The surface we set out to cover was a stretch of helices on a siderophore-related nonribosomal peptide synthase from Paraburkholderia. It mixed charged side chains, many of them arginines, with aliphatic and aromatic ones.

The target sequence was: MNGEVTELRDHAFARAAEANAHKDAESTELSAAIRCEAATRARVAISHQRLLRQRALVHGLAVGGVDQSFARHCLQGLEDSFHALSLIWEMRLHKLDALLDSEAR

Our starting point was a 77-residue helical minibinder: MKKKIRKKLKRLIEQEYDDIIEELVESRKNGNDPYSIDSLAGVLLLEALEVIQELKKNPSPESEEYIERLKKFLKSL

Every structure and binding change here came from computation, and none was measured at the bench. Each candidate was made by mutating the best binder so far, the incumbent, and was judged against it. The starting design had no reliably predicted position on the target.

We began with Leu12→Tyr, in the binder's first helix, which was predicted to be indistinguishable from the incumbent. The aromatic ring did not settle the binder into place, and we kept the original.

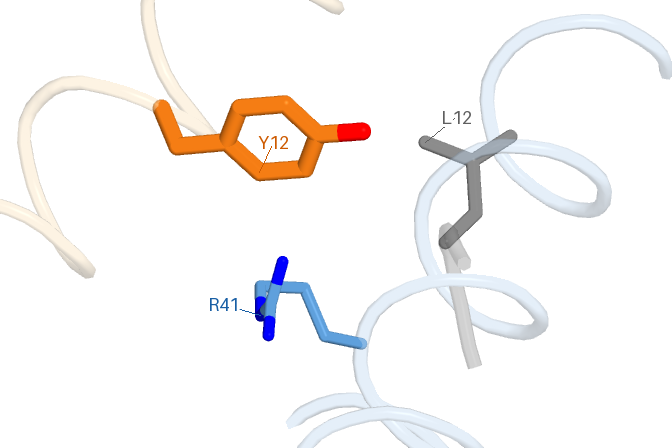
Leu12→Tyr near target Arg41, with the old binder overlaid on the new pose, the old side chain gray, the new one orange and target residues blue. Only one of the repeated predictions is pictured each time, with dashes for its possible hydrogen bonds; a bond that most other predictions lack is treated as absent in the text.

Tyr35→Asp/Glu54→Tyr, set against the incumbent, came out weaker in the prediction. A loop gained an acid and the second helix lost one, but with no dependable pose we could not assign blame.

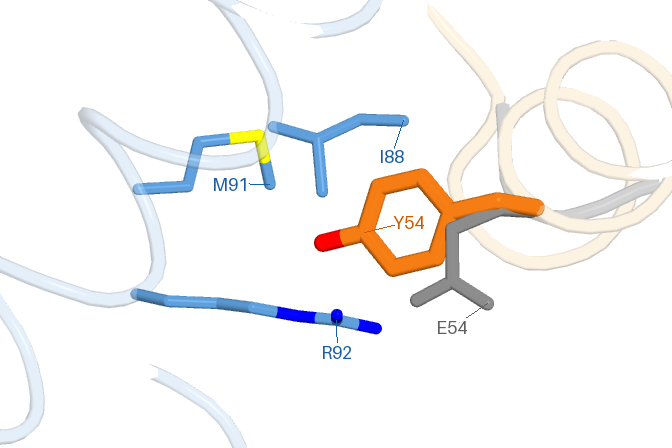
Glu54→Tyr beside target Ile88, Met91 and Arg92.

Val51→Glu/Glu62→Phe/Tyr66→Lys lowered the predicted affinity. These mutations rearranged charge and hydrophobic surface on the second and third helices, again without trustworthy contacts to explain the result.

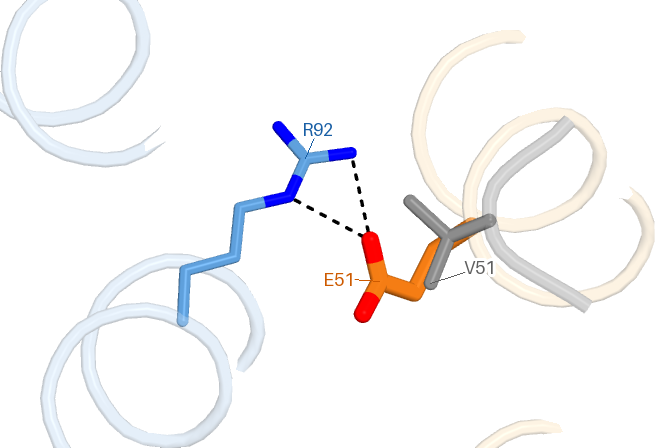
Val51→Glu near target Arg92, with the old binder overlaid on the new pose.

After Ser39→Gly/Glu47→His/Val51→Ile, the binder was expected to hold about as tightly as before. All three lay in the second helix, and the placement remained uncertain.

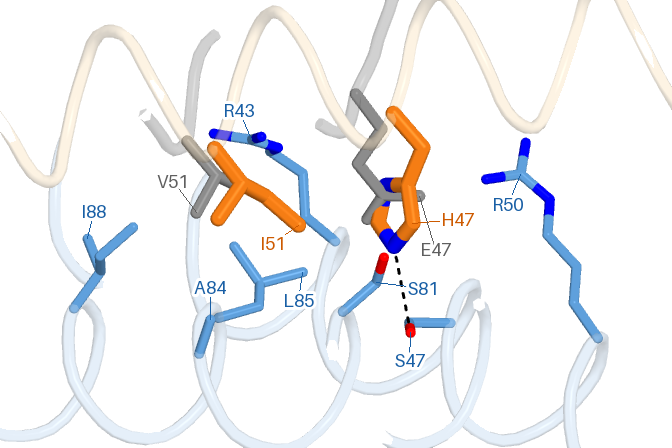
Val51→Ile and Glu47→His among target Arg43, Arg50, Ser81 and Leu85.

Met1→Val was modelled as no different from the incumbent. The new valine, at the very start of the chain, had no lasting contact with the target.

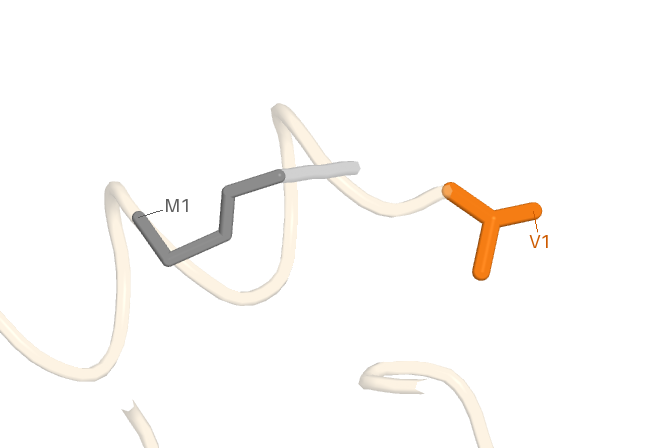
Met1→Val, with the old binder overlaid on the new pose and no target residue close enough to draw.

Tyr66→Asn gave weaker predicted binding. A large ring on the third helix became a small amide, so lost packing surface was a possible cause, though no reliable pose supported it.

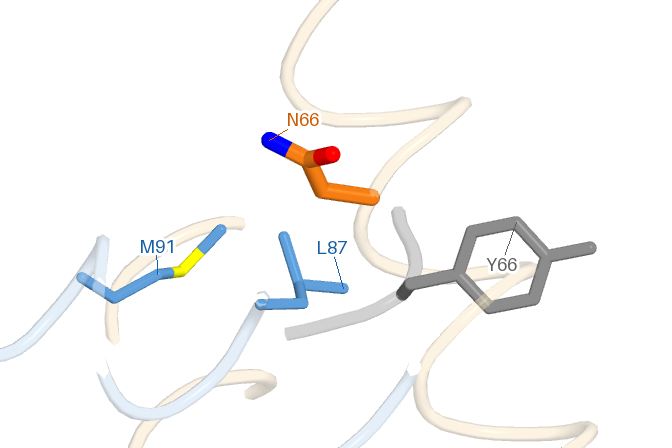
Tyr66→Asn near target Leu87 and Met91, with the old binder overlaid on the new pose.

Glu47→Met reduced the computed affinity. It removed a negative charge from the second helix, but we could not tell what that charge had faced.

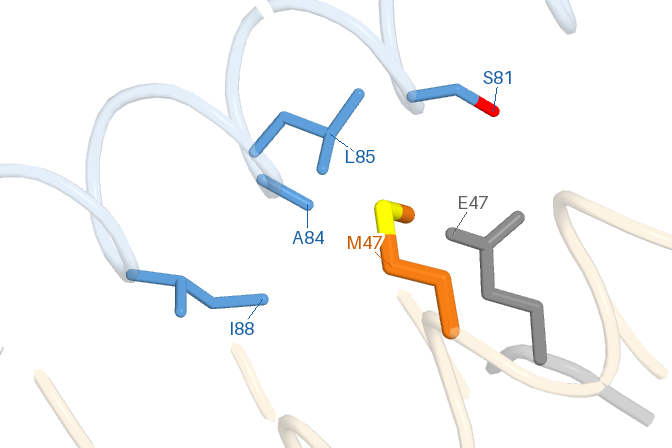
Glu47→Met near target Ser81, Ala84, Leu85 and Ile88, with the old binder overlaid on the new pose.

With Glu47→Leu/Leu70→Phe, the binder was expected to hold less tightly. Position 47 again turned hydrophobic while the third helix gained bulk, and the two effects could not be separated. The starting design remained the incumbent.

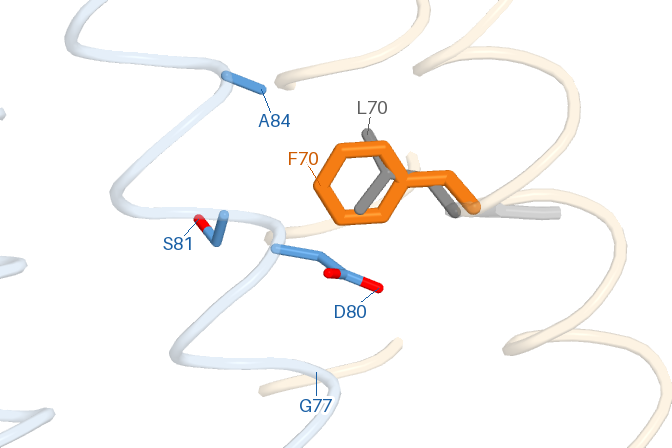
Leu70→Phe beside target Gly77, Asp80, Ser81 and Ala84.

Leu12→Tyr/Val51→Ile/Leu77→Phe was predicted to bind far more tightly, and it became the incumbent. Now there was a pose to read. The binder's Ile51 rested against target Ser81 and Leu85, its terminal Phe77 lay against target Phe70 and His73, and its Tyr12 had no persistent partner.

Phenylalanine plausibly suited that aromatic patch, and it was the only mutation we had not seen before. But it was never tried alone, so the gain belonged to the combination.

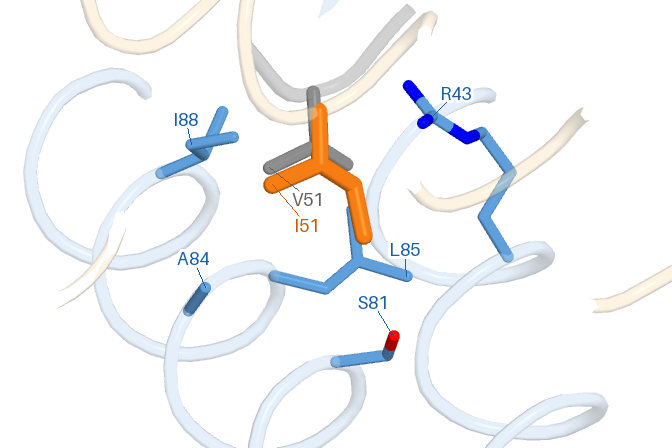
Val51→Ile among target Arg43, Ser81, Ala84, Leu85 and Ile88.

Glu54→Asn/Leu70→Met was weaker than the incumbent in the model. The binder's Glu54 had formed salt bridges with target Arg43 and Arg92. Asparagine still lay against target Ile88, but offered the arginines only a hydrogen bond to Arg92. On the third helix, Met70 met target Asp80 and Ser81 just as leucine had. The pose shifted, bringing binder Ile51 against target Ala84. Lost charge pairing seemed the likeliest cost.

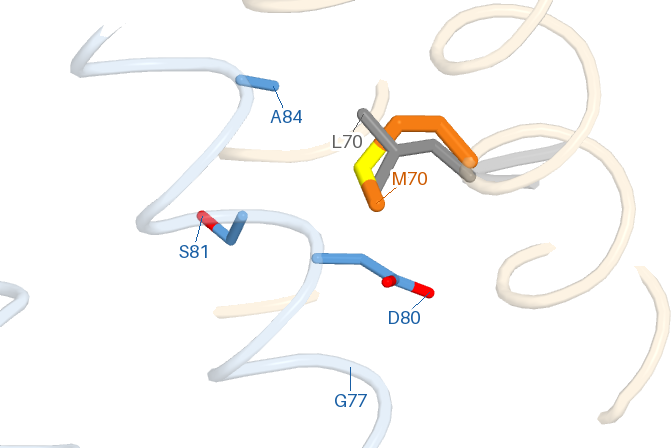
Leu70→Met beside target Gly77, Asp80, Ser81 and Ala84.

Asn58→Met raised the predicted affinity, and we carried it forward. From the loop after the second helix, asparagine had reached only target Met91, whereas methionine also covered Ile88 and Arg92. A longer, flexible, nonpolar side chain probably suited that patch, including the hydrocarbon stem of the arginine. The gain came even though binder Leu40 lost its packing against target Leu78.

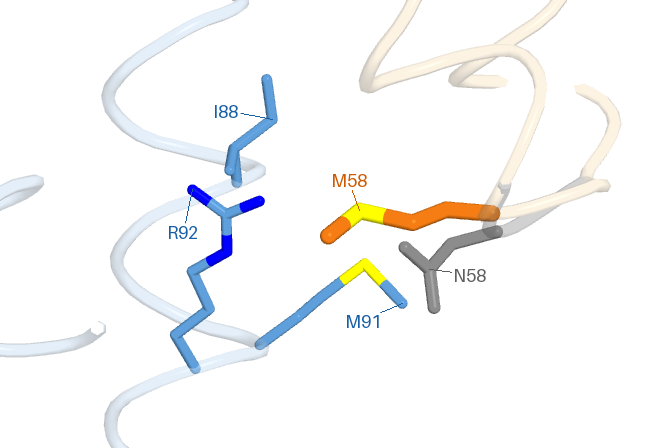
Asn58→Met against target Ile88, Met91 and Arg92.

After Ile37→Pro/Leu45→Ile, the binder was expected to grip more tightly, and this candidate took over as incumbent. Pro37 sat against target Phe70, where isoleucine had found no stable contact. Proline is well tolerated at the start of a helix, and its ring often packs well on aromatics. Position 45 had no regular target partner before or after.

The pose also moved, bringing binder Ile5 onto target His94 and binder Leu9 onto target Trp89. The benefit may have come partly from that distant packing, and neither mutation could claim it alone.

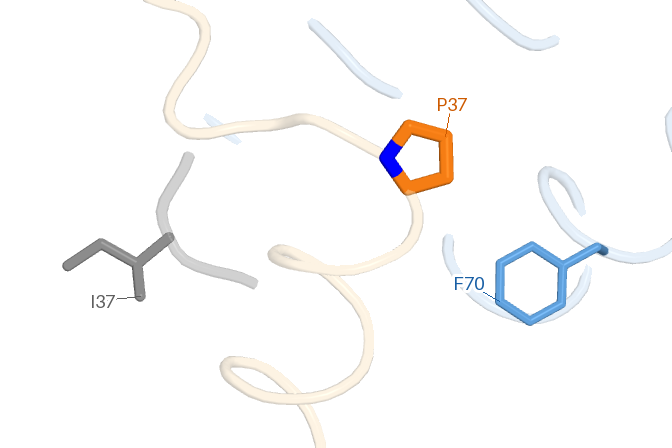
Ile37→Pro beside target Phe70, with the old binder overlaid on the new pose.

Glu47→Asp/Gln53→Phe was predicted to be looser than the incumbent. The binder's Glu47 had paired with target Arg43, and the shorter aspartate paired with Arg50 instead. Position 53 made no sustained contact as either residue. The binder shifted, and its Ile5 and Leu9 lost their new partners. Keeping the charge was not enough in this candidate, perhaps because reach mattered too.

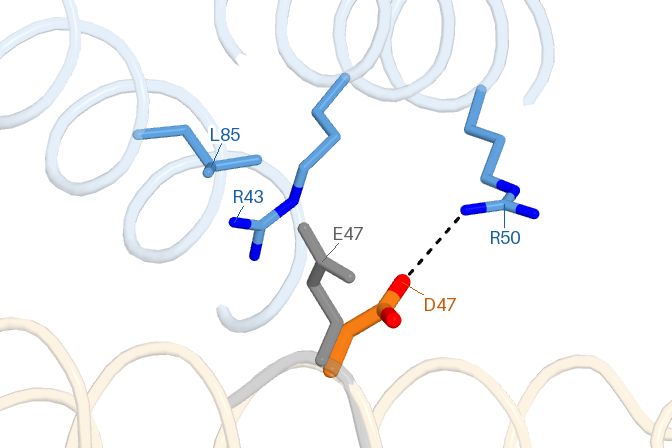
Glu47→Asp among target Arg43, Arg50 and Leu85.

Glu16→Asp/Leu44→Val/Glu47→Gly fell below the incumbent in computed affinity. On the first helix, Glu16 had both leaned on target Arg41 and formed a salt bridge with it, and aspartate did neither. Gly47 gave up the bridge to target Arg43, while Val44 kept target Leu78 but exchanged Cys74 for Gly77.

As the pose moved, binder Tyr66 found target Leu87, but binder Ile5, Leu9 and Leu70 slipped off target His94, Trp89 and Ser81, respectively. All three side chains had been shortened, and any could have contributed.

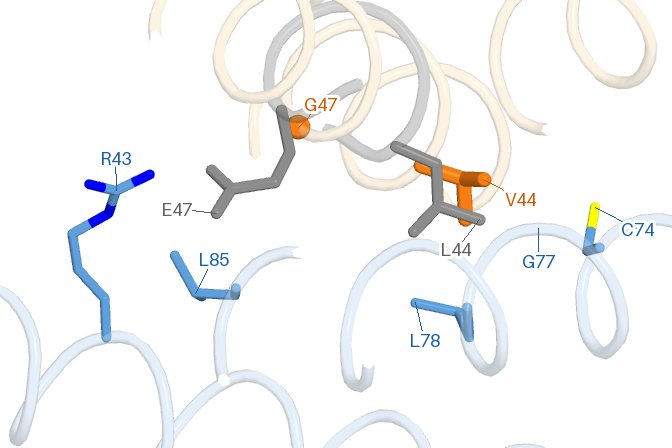
Leu44→Val and Glu47→Gly near target Arg43, Cys74, Gly77 and Leu78.

Glu16→Gln/Arg28→Glu/Glu47→Met weakened predicted binding. Replacing the binder's Arg28 removed a positive charge from beside target Arg53, but the glutamate formed no lasting pair. Meanwhile, Gln16 lost target Arg41, and Met47 traded the Arg43 salt bridge for glancing contact with target Ser47, Arg50, Leu78 and Ser81. Binder Ile5 also left target His94. The lost bridges probably outweighed any relief from repulsion.

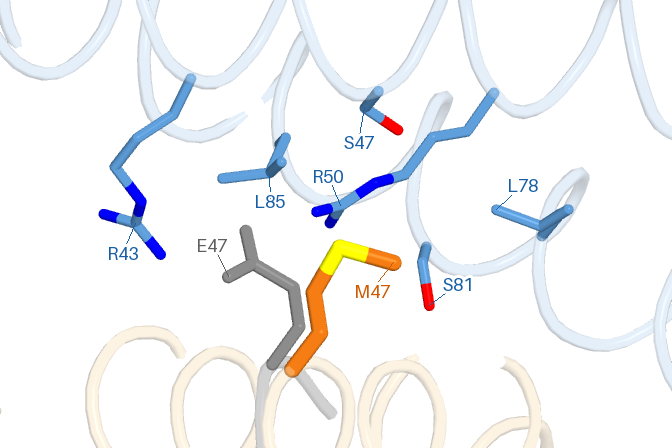
Glu47→Met among target Arg43, Ser47, Arg50, Leu78 and Ser81.

With Leu24→Phe/Pro34→Val/Leu40→Phe, the binder was expected to hold about as well as the incumbent, which stayed. The binder's Phe40 packed against target Arg50 and Leu78, which leucine had only grazed. Its Phe24 lost a faint contact with target Gln49, and loop position 34 stayed unengaged. The pose shifted and binder Ile5 and Leu9 again lost His94 and Trp89, so the local gain may have been cancelled elsewhere.

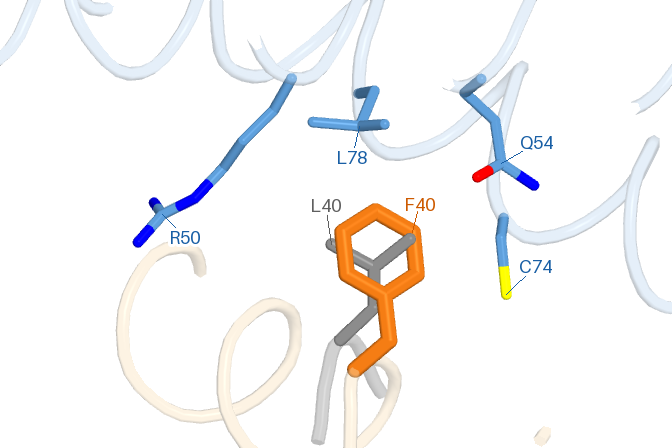
Leu40→Phe among target Arg50, Gln54, Cys74 and Leu78.

The best design therefore carried Leu12→Tyr/Ile37→Pro/Leu45→Ile/Val51→Ile/Asn58→Met/Leu77→Phe. It had a confidently modelled interface and was predicted to bind far better than the start.

Its sequence was: MKKKIRKKLKRYIEQEYDDIIEELVESRKNGNDPYSPDSLAGVLILEALEIIQELKKMPSPESEEYIERLKKFLKSF

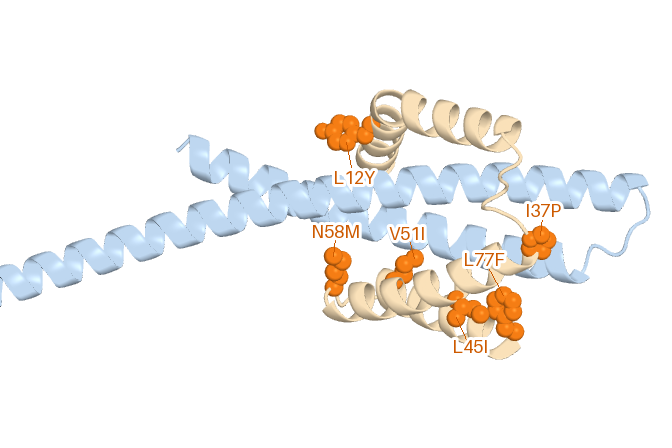
The final complex, with the target pale blue, the binder pale orange and the side chains that differ from the start as orange spheres.

So what did this target want? The predictions favored, first, acids that could reach its arginines. Binder Glu16 paired with Arg41, Glu47 and Glu50 with Arg43, Glu54 with Arg43 and Arg92, and Asp33 with Arg53. Binder Lys8 and Arg69 answered the target's own acids, Asp97 and Asp80.

They also favored nonpolar packing spread along the site. Binder Pro37 and Phe77 met target Phe70, with Phe77 and Phe73 against His73. In the middle, binder Leu44 covered Cys74 and Leu78, Ile51 met Leu85, and Tyr66 lay on His83 and Ala84. The first helix laid Ile5, Leu9, Tyr12 and Ile13 across the patch around target Trp89, Leu93 and His94. The clearest single lesson was binder position 58, where methionine improved on asparagine over target Ile88, Met91 and Arg92.

The predictions argued against shortening or neutralizing binder Glu16, Glu47 and Glu54, although most of that evidence came from combined mutations. They also discouraged replacing Tyr66 with a small polar residue, and they gave no net reward for added bulk when the first helix lost its packing.